The target was a BLUF domain-containing protein from the Bacteroidota/Chlorobiota group, a member of a family of flavin-based blue-light sensors. Its site consisted mainly of a helix displaying aromatic, aliphatic and charged side chains, together with neighboring strands and loops.

Target sequence: MVYAALYASRPIQPMSEEDLAEILAVSRRKNAERGITGRLVYAATEGEVGLFAQWIEGEDWRVRELLYFSILCDARHAFVGRPFEGPIERRQFPSWTMEFERLGSEEIVSAEIDSLVARAHTIRPQAKRKMRMSPEATRRRHAPTG

Starting binder, a helical minibinder of 81 residues: QKIDLEKVKTPKEFLQKLAQLIAEALESDDKKEKLKEIREFVRAYRKQNHPDFLQEIKNNPKHRKALSALFDILESIFDNQ

Predicted starting complex, target first:
């Protein structure tokens, strides 16, 4: 049994390429030590702080420790809406301690979030967590399609 | 509000203090600052001599259940306005 979490957040200041490289290096090292795999995406419009979304997966205690004691409490960003979390049948990114991709726009990040939520619903046997998109007002919150 | 690690030595004491801090965060108008306080407490406890404190908690079923409940309460902060 695998446990997954997905959140969106906004950094408190724009992210440089050096900032992103440092975050990714630290994340990959710590994830390897904890048996966590996942995917991190980021997009920013020029002059804006941008939007992160991250999926993490692994043993439930390790995922929840990372989510609540490292990610949620990190002062360098603020969550957008409620994190999604719960059991899933199998890892979605098993080859990656943290796959990273810079996306072209926040709309594409939002579409990625919707896609990941929909995927999680197909492999989750029971309770599902709704992912909240805060006041960016960029897209309707989507129910899973399919 | 002051974190006193001289009185937080065992997993049970850790969970009791964590529960207190989470309850304070639920009632606070400044949830960002309270969440920062929780992070600082956990990091300080881990540095004290508990580098993998989750393993210590995981070995006791009552403590595992208590921590899981505390995580559920933390998640609910996002439902309260």
């Amino acid at each position: 049994m695998v446990y997954a979490a997905l959140y969106a957040s906004r950094p408190i200041q724009p992210m440089s390429e050096e900032d992103l490289a440092e975050i990714l290096a630290v994340s990959r090292r710590k994830n390897a030590e904890r048996g966590i795999t996942g995917r991190l995406v980021y997009a920013a419009t020029e002059g804006e702080v941008g939007l992160f979304a991250q999926w993490i997966e692994g043993e439930d205690w390790r995922v929840r420790e990372l989510l609540y004691f490292s990610i949620l409490c990190d002062a360098r960003h603020a969550f957008v809406g409620r994190p999604f979390e719960g059991p899933i049948e199998r890892r979605q990114f098993p080859s990656w301690t943290m796959e990273f991709e810079r996306l072209g726009s926040e709309e594409i990040v939002s579409a990625e979030i919707d896609s990941l939520v929909a995927r999680a619903h197909t492999i989750r046997p029971q309770a599902k967590r709704k992912m909240r998109m805060s006041p960016e007002a960029t897209r309707r919150r989507h129910a899973p399609t399919g | 509000q002051k974190i006193d690690l001289e009185k937080v030595k065992t997993p049970k004491e850790f969970l009791q203090k964590l529960a207190q801090l989470i309850a304070e965060a639920l009632e606070s108008d400044d949830k960002k600052e309270k969440l920062k306080e929780i992070r600082e407490f956990v990091r300080a406890y881990r540095k004290q001599n508990h580098p993998d404190f989750l393993q210590e908690i995981k070995n006791n079923p009552k403590h595992r259940k208590a921590l899981s409940a505390l995580f559920d309460i933390l998640e609910s902060i996002f439902d309260n306005q």

All structures were predicted, and every statement about binding rested on those models, with nothing measured. Each step mutated the reference, meaning the best design up to that point, and was compared with it. The starting design, which met the site mostly through its third and fourth helices, was the first reference.

Step 1 was R46I/E75D. Binder R46, in helix 3, had formed a salt bridge with target E65. Binder E75, in helix 4, had paired with target R82 and lain against Y68 and the like-charged E85. Relative to the reference, the mutations greatly weakened the predicted association. The variant could not be placed reliably on the target. Removing one ion pair while shortening the partner in another may have cost too much at once.

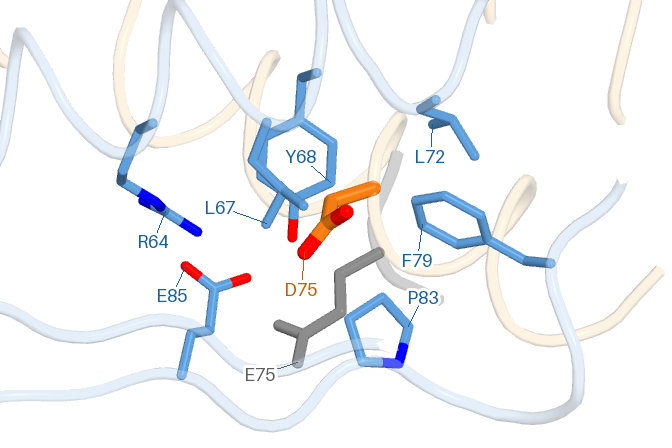
E75D overlaid on the earlier pose near target Y68 and E85, with the old side chain gray, the new one orange and target residues blue. These views use one predicted model apiece and draw its polar contacts as dashes; only those that persist from model to model count as bonds in the text.

Step 2 was L18A/R39E. Binder L18, in helix 2, had rested against target F69, and binder R39, in helix 3, against target C73. The change sharply decreased the binder's predicted affinity, and no dependable pose emerged. Alanine probably could not reach F69, while glutamate may have brought a negative charge close to target D74.

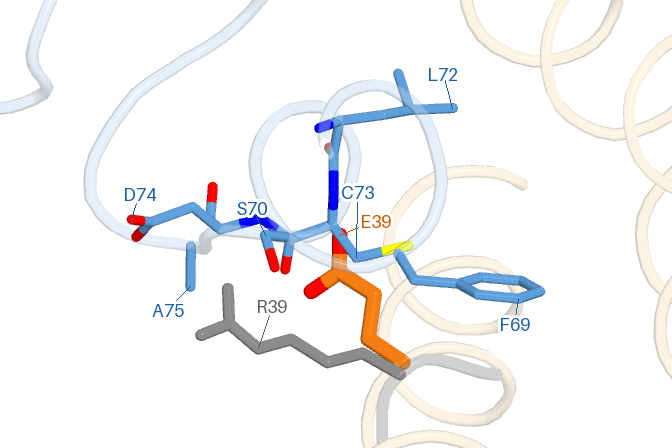
R39E overlaid on the earlier pose, with target C73 and D74.

Step 3, R39N/F71H, altered binder R39, beside target C73, and binder F71, which had nestled among target R64, E65, Y68 and F69. With these mutations, the models suggested, binding would probably be compromised. The binding mode became uncertain. Histidine is smaller and more polar than phenylalanine and plausibly suited that aromatic surface less well, although R39N may have contributed.

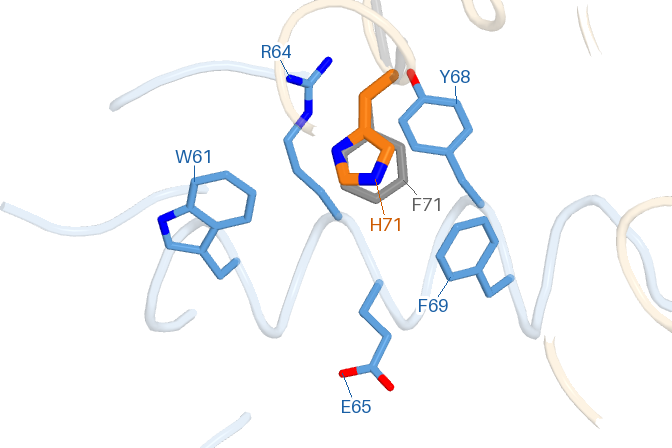
F71H overlaid on the earlier pose, among target R64, E65, Y68 and F69.

Step 4, L18A/L35V, shortened the binder leucines that had touched target F69 and L72, respectively. The modelled association was far weaker than that of the reference, with no settled position for the binder. Both replacements were still nonpolar, which suggested that reach mattered as well as hydrophobicity.

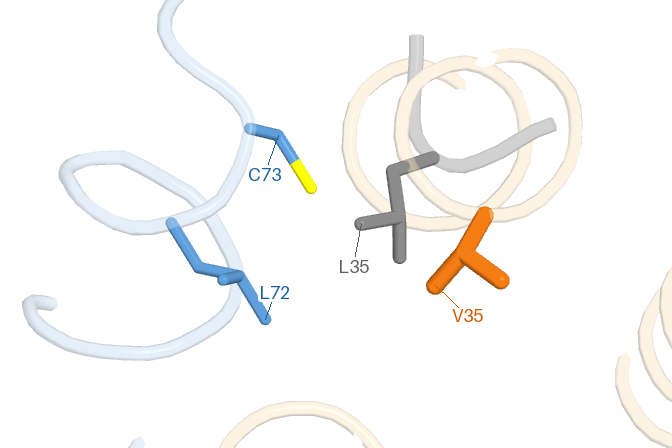
L35V overlaid on the earlier pose, facing target L72 and C73.

Step 5 was R46Y/S68Q. Binder R46 had paired with target E65, and binder S68, in helix 4, had only grazed target R64. The change decreased the computed affinity. The models gave no trustworthy arrangement of the two chains, so neither new side chain could be assigned contacts or blame.

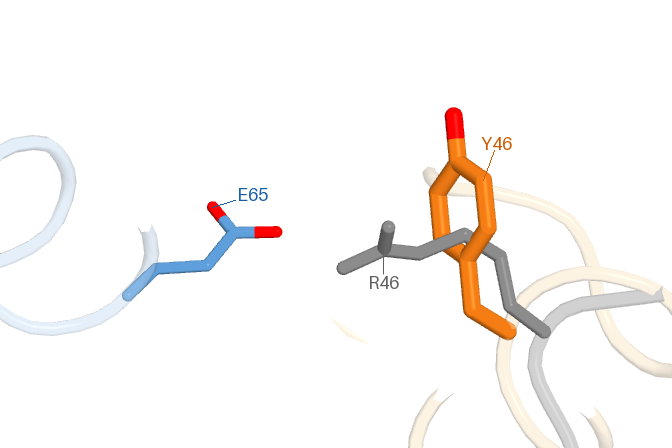
R46Y overlaid on the earlier pose, next to target E65.

Step 6, R46F/Q48K, replaced the binder's partner for target E65 along with binder Q48, which had made no lasting contact. Were both made, binding was expected to be severely compromised. The complex was left poorly defined. Phenylalanine can offer a carboxylate neither a charge nor a conventional hydrogen bond, a possible reason for the loss.

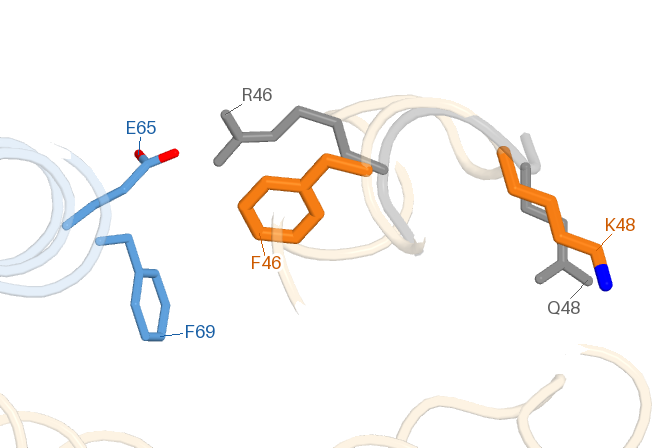
R46F/Q48K overlaid on the earlier pose, with target E65 and F69.

Step 7 was V42L/F78H. Binder V42 had sat against target F69, and binder F78 against target L72, F79, R82 and P83. Compared with the reference, the pair weakened the predicted association, and the docking was unreliable. A polar ring may have been a poor match for the largely nonpolar patch around target L72, or the larger leucine may have crowded F69.

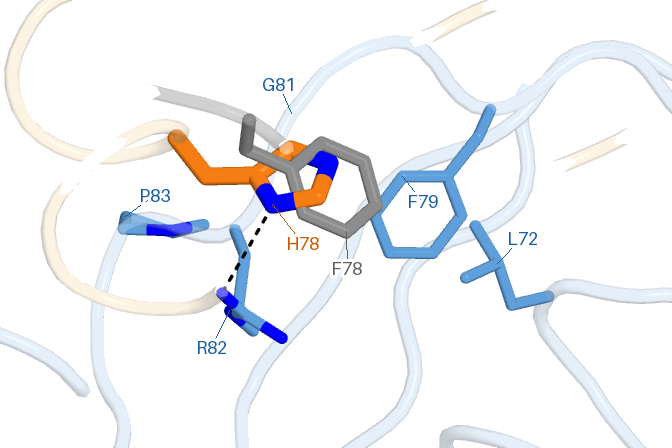
F78H beside target L72, F79, R82 and P83.

Step 8, L67Q/F78L, changed binder L67, which had brushed target W61, and binder F78, on the patch around target L72 and F79. Predicted affinity fell steeply, and no convincing complex formed. Leucine kept position 78 nonpolar but perhaps had the wrong shape, while glutamine put a polar group at a position that may have been partly buried.

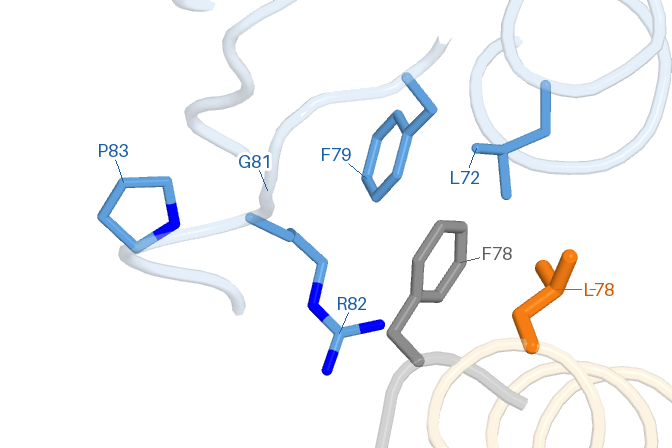
F78L with target L72, F79, R82 and P83.

Step 9 was L18N/K32R. Binder L18 had contacted target F69, and binder K32 had donated a hydrogen bond to the backbone of target H77. According to the models, these mutations would probably compromise binding badly. The binder's placement was unresolved. Because arginine preserved the charge and hydrogen-bonding ability of lysine, the polar asparagine facing F69 was the likelier cause.

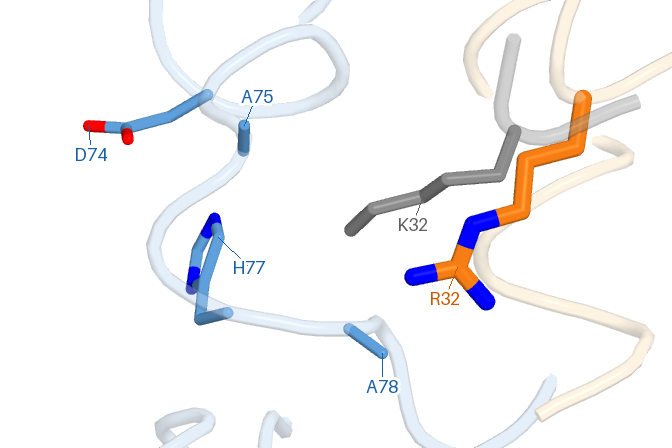
K32R overlaid on the earlier pose, near target D74, A75 and H77.

Step 10, L35Y/D52R, changed binder L35, which had leaned on target L72, and binder D52, which had no consistent partner. Relative to the reference, the computed association was greatly weakened, again without a credible pose. Tyrosine may have been too bulky for the space beside target L72, though the charge reversal could not be excluded.

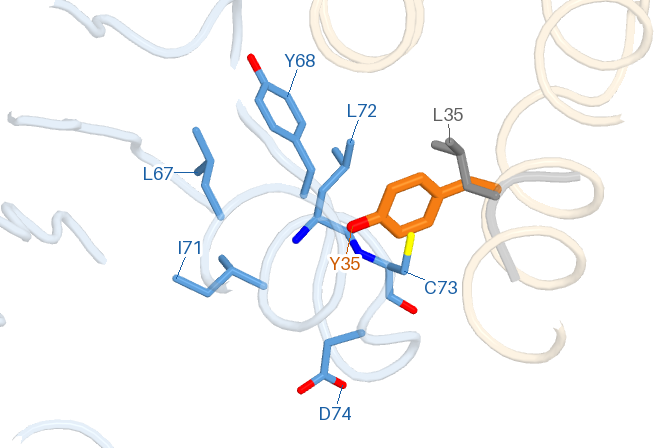
L35Y overlaid on the earlier pose, by target L72 and C73.

Step 11 was S68Y/E75K. Binder S68 had scarcely reached target R64, while binder E75 had paired with target R82 and sat close to the acidic E85. The change increased the predicted affinity, and the variant became the reference. The new tyrosine lay against target W61 and R64. The lysine formed a salt bridge with target E85 and touched Y68, R82 and P83, although it now shared the charge of R82 and the bridge from binder D72 to target R64 disappeared. The added aromatic surface, the exchange of ionic partners or both could have accounted for the gain.

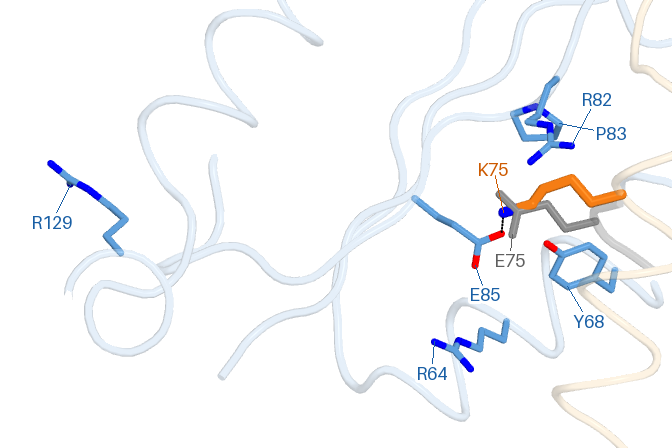
E75K among target Y68, R82, P83 and E85.

Step 12 was R46P/L54P, both in helix 3. In the new reference, binder R46 had paired with target E65 near the like-charged R34, and binder L54 had touched target W61, E65 and F69. With both prolines, binding was expected to be heavily compromised. No well-defined pose was found. Proline lacks the backbone amide hydrogen that a helix relies on, so the pair probably distorted this part of the binding face.

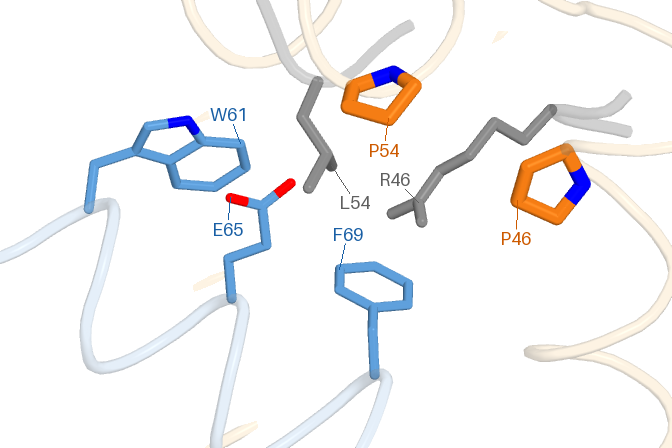
R46P/L54P opposite target W61, E65 and F69.

Step 13, L54V/L74M, changed binder L54, against target W61, E65 and F69, and binder L74, against target L72. The mutations strengthened the modelled association and were carried forward. The binder shifted, with V54 touching only target W61 and M74 lying against target Y68 and F69. Binder I22 and I38 also reached target F69, while binder K75 lost its bridge to target E85. A smaller side chain at 54 and a more flexible one at 74 may have let the helices settle more closely around F69.

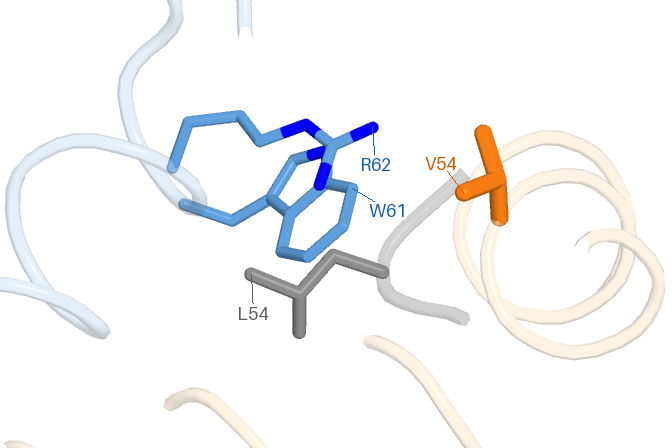
L54V near target W61 and R62, with the old binder overlaid on the new pose.

Step 14 was P51G/F78M. Binder P51 had no regular contact with the target, and binder F78 by then touched only target L72. Predicted affinity increased, making this variant the reference. G51 stayed out of the interface, but M78 spread across target L67, Y68, L72, F79 and P83. Binder Y68 gained a hydrogen bond to target D60, and binder D72 paired with target R64 again. The long, unbranched methionine seemed to follow this patch well, although glycine could have helped indirectly by relaxing the backbone.

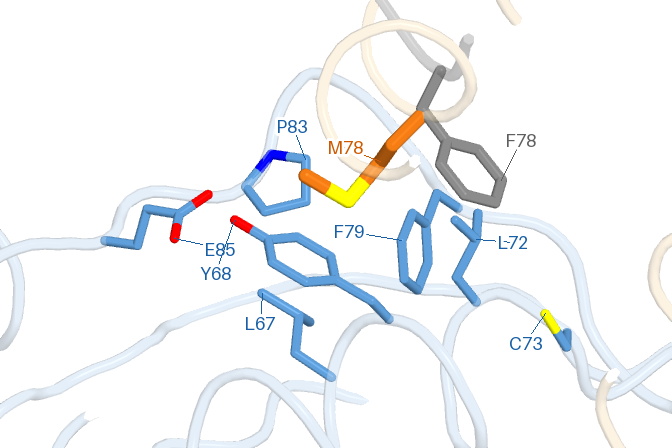
F78M among target L67, Y68, L72, F79 and P83.

Step 15 was R39H/F53I. Binder R39 had hydrogen-bonded to the backbone of target S70, touched C73 and paired with D74, close to the like-charged R76. Binder F53 had rested on target W61. If these mutations were made, predicted binding would probably be about the same, so they were not kept. H39 still touched target C73 and D74, I53 just skimmed target E65, and binder D52 gained a salt bridge with target R62. Either the lost contacts had contributed little or the new ones offset them.

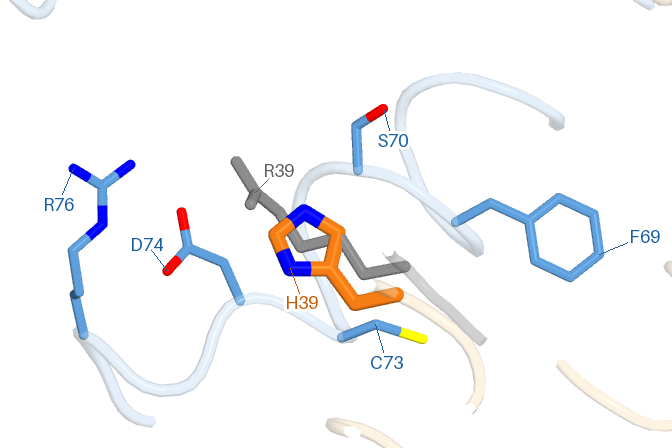
R39H with target S70, C73, D74 and R76.

Step 16, R39K/F71H, changed binder R39, beside target S70, C73 and D74, and binder F71, surrounded by target W61, R64, E65, Y68 and F69. Against the reference, the predicted association weakened greatly. The pose moved, K39 lay against target L72 and C73, and H71 kept only target R64 and Y68. Since position 39 had just tolerated histidine, losing the central phenylalanine was the more plausible cause, in line with step 3.

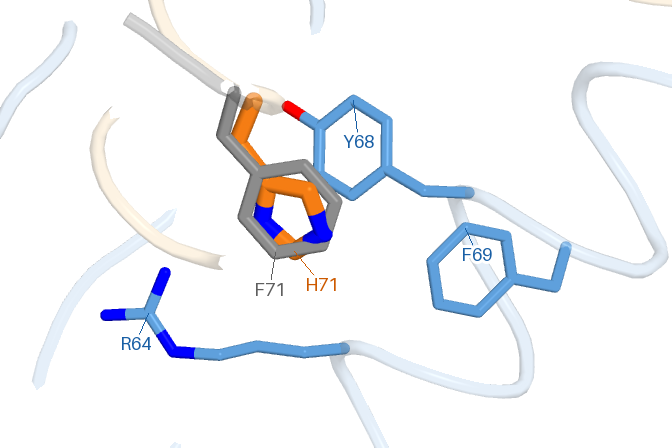
F71H near target R64, Y68 and F69, with the old binder overlaid on the new pose.

Step 17 was R39G/R46Y. Binder R39 had bonded to target S70 and D74 near R76, and binder R46 had paired with target E65 near R34 and R62. The change increased the computed affinity, and the variant took over as the reference. G39 made only glancing contact with target F69 and C73, while Y46 lay against target E65 and hydrogen-bonded to it. Binder L35, K36 and H50 gained contacts with target L72, A75 and R62, respectively. Removing two arginines from the vicinity of target arginines may have eased repulsion. R46Y had also been part of the weaker variant in step 5, so its effect apparently depended on the accompanying mutations.

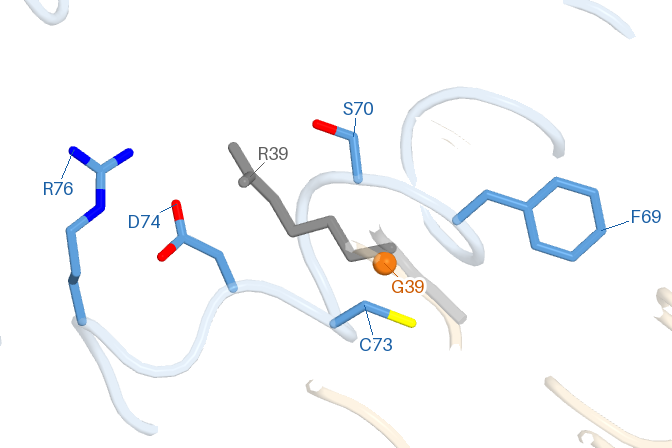
R39G facing target F69, S70, C73 and D74.

Step 18 was D72P/K75Y. Binder D72 had formed a salt bridge with target R64, and binder K75 had touched target Y68 and paired with E85 near R82. The models indicated that binding would probably be severely compromised by this pair. P72 made no persistent contact, whereas Y75 touched target L72, R82 and P83 and hydrogen-bonded to E85. The binder moved, pulling its L18 and L35 away from their partners. Losing the salt bridges and putting a proline in helix 4 likely outweighed anything the tyrosine added.

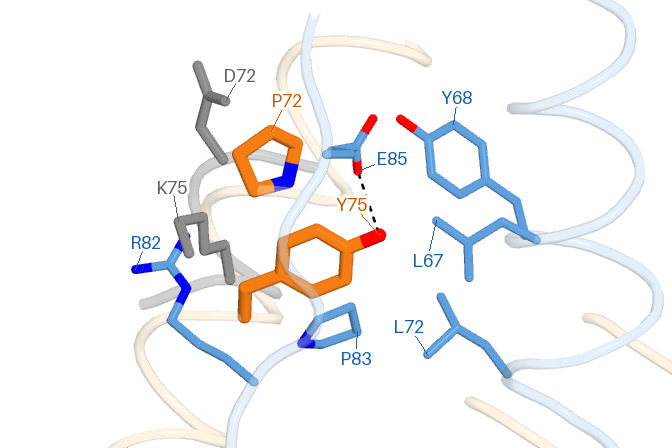
D72P/K75Y near target Y68, L72, R82 and E85, with the old binder overlaid on the new pose.

Step 19 was L18E/L35G. Binder L18 had rested against target F69, and binder L35 against target L72 and C73. Relative to the reference, the mutations greatly weakened the predicted association. Neither new residue held a contact, and the pose shifted, separating binder K36 from target A75 and binder I38 from target C73. A charged side chain and a missing one presumably left this nonpolar surface uncovered.

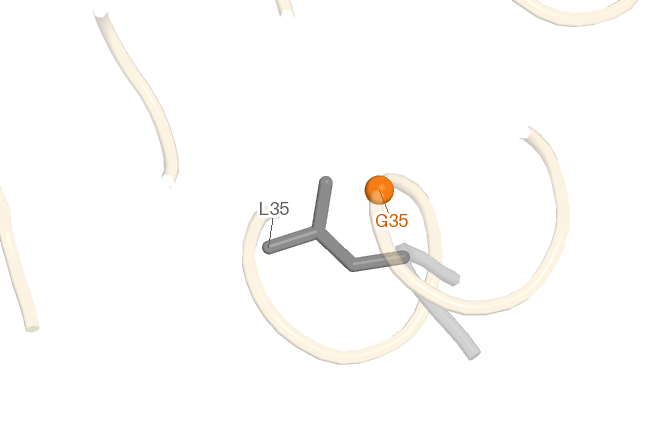
L35G with the old binder overlaid on the new pose and no target residue close enough to be drawn.

The best design overall came from step 17 and carried R39G/R46Y/P51G/L54V/S68Y/L74M/E75K/F78M. It was predicted to bind far better than the starting design, through a confidently modelled interface.

Final binder: QKIDLEKVKTPKEFLQKLAQLIAEALESDDKKEKLKEIGEFVRAYYKQNHGDFVQEIKNNPKHRKALYALFDIMKSIMDNQ

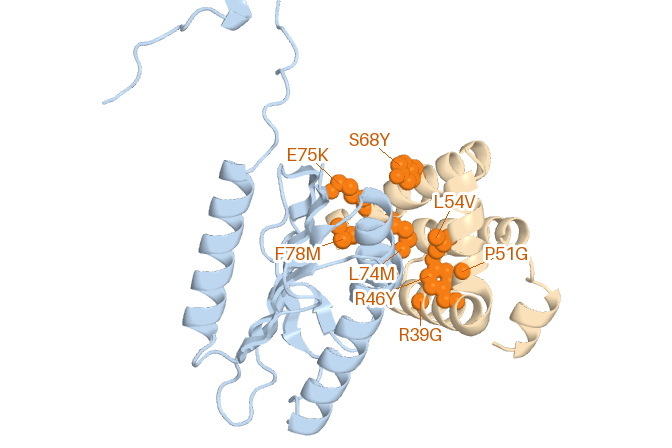
The final complex, with the target pale blue, the binder pale orange and the side chains that differ from the start as orange spheres.

The predictions favored broad nonpolar coverage of target W61, Y68, F69, L72 and C73, although mutations always came in pairs and individual roles remained inferences. Binder F71 sat at the center, with L18, V42, L67 and M74 joining it around target F69. Binder L35 and I38 covered the L72 and C73 end, while V54, I57 and Y68 met target W61. At binder position 78, a flexible methionine suited the patch around target F79 and P83, whereas variants with histidine or leucine had fared worse on the starting design.

Around that core, the models favored hydrogen-bonding side chains at binder positions 46, 50 and 68, facing target E65, R62 and D60. They also retained acidic binder residues at 72 and 79 for target R64 and R82, and a lysine at 75 for target E85. Binder position 39 did not need a large or charged side chain. The changes to avoid, on these predictions, were small or polar replacements for binder L18, smaller or bulkier ones for L35, histidine in place of F71, and new prolines in the helices that faced the target.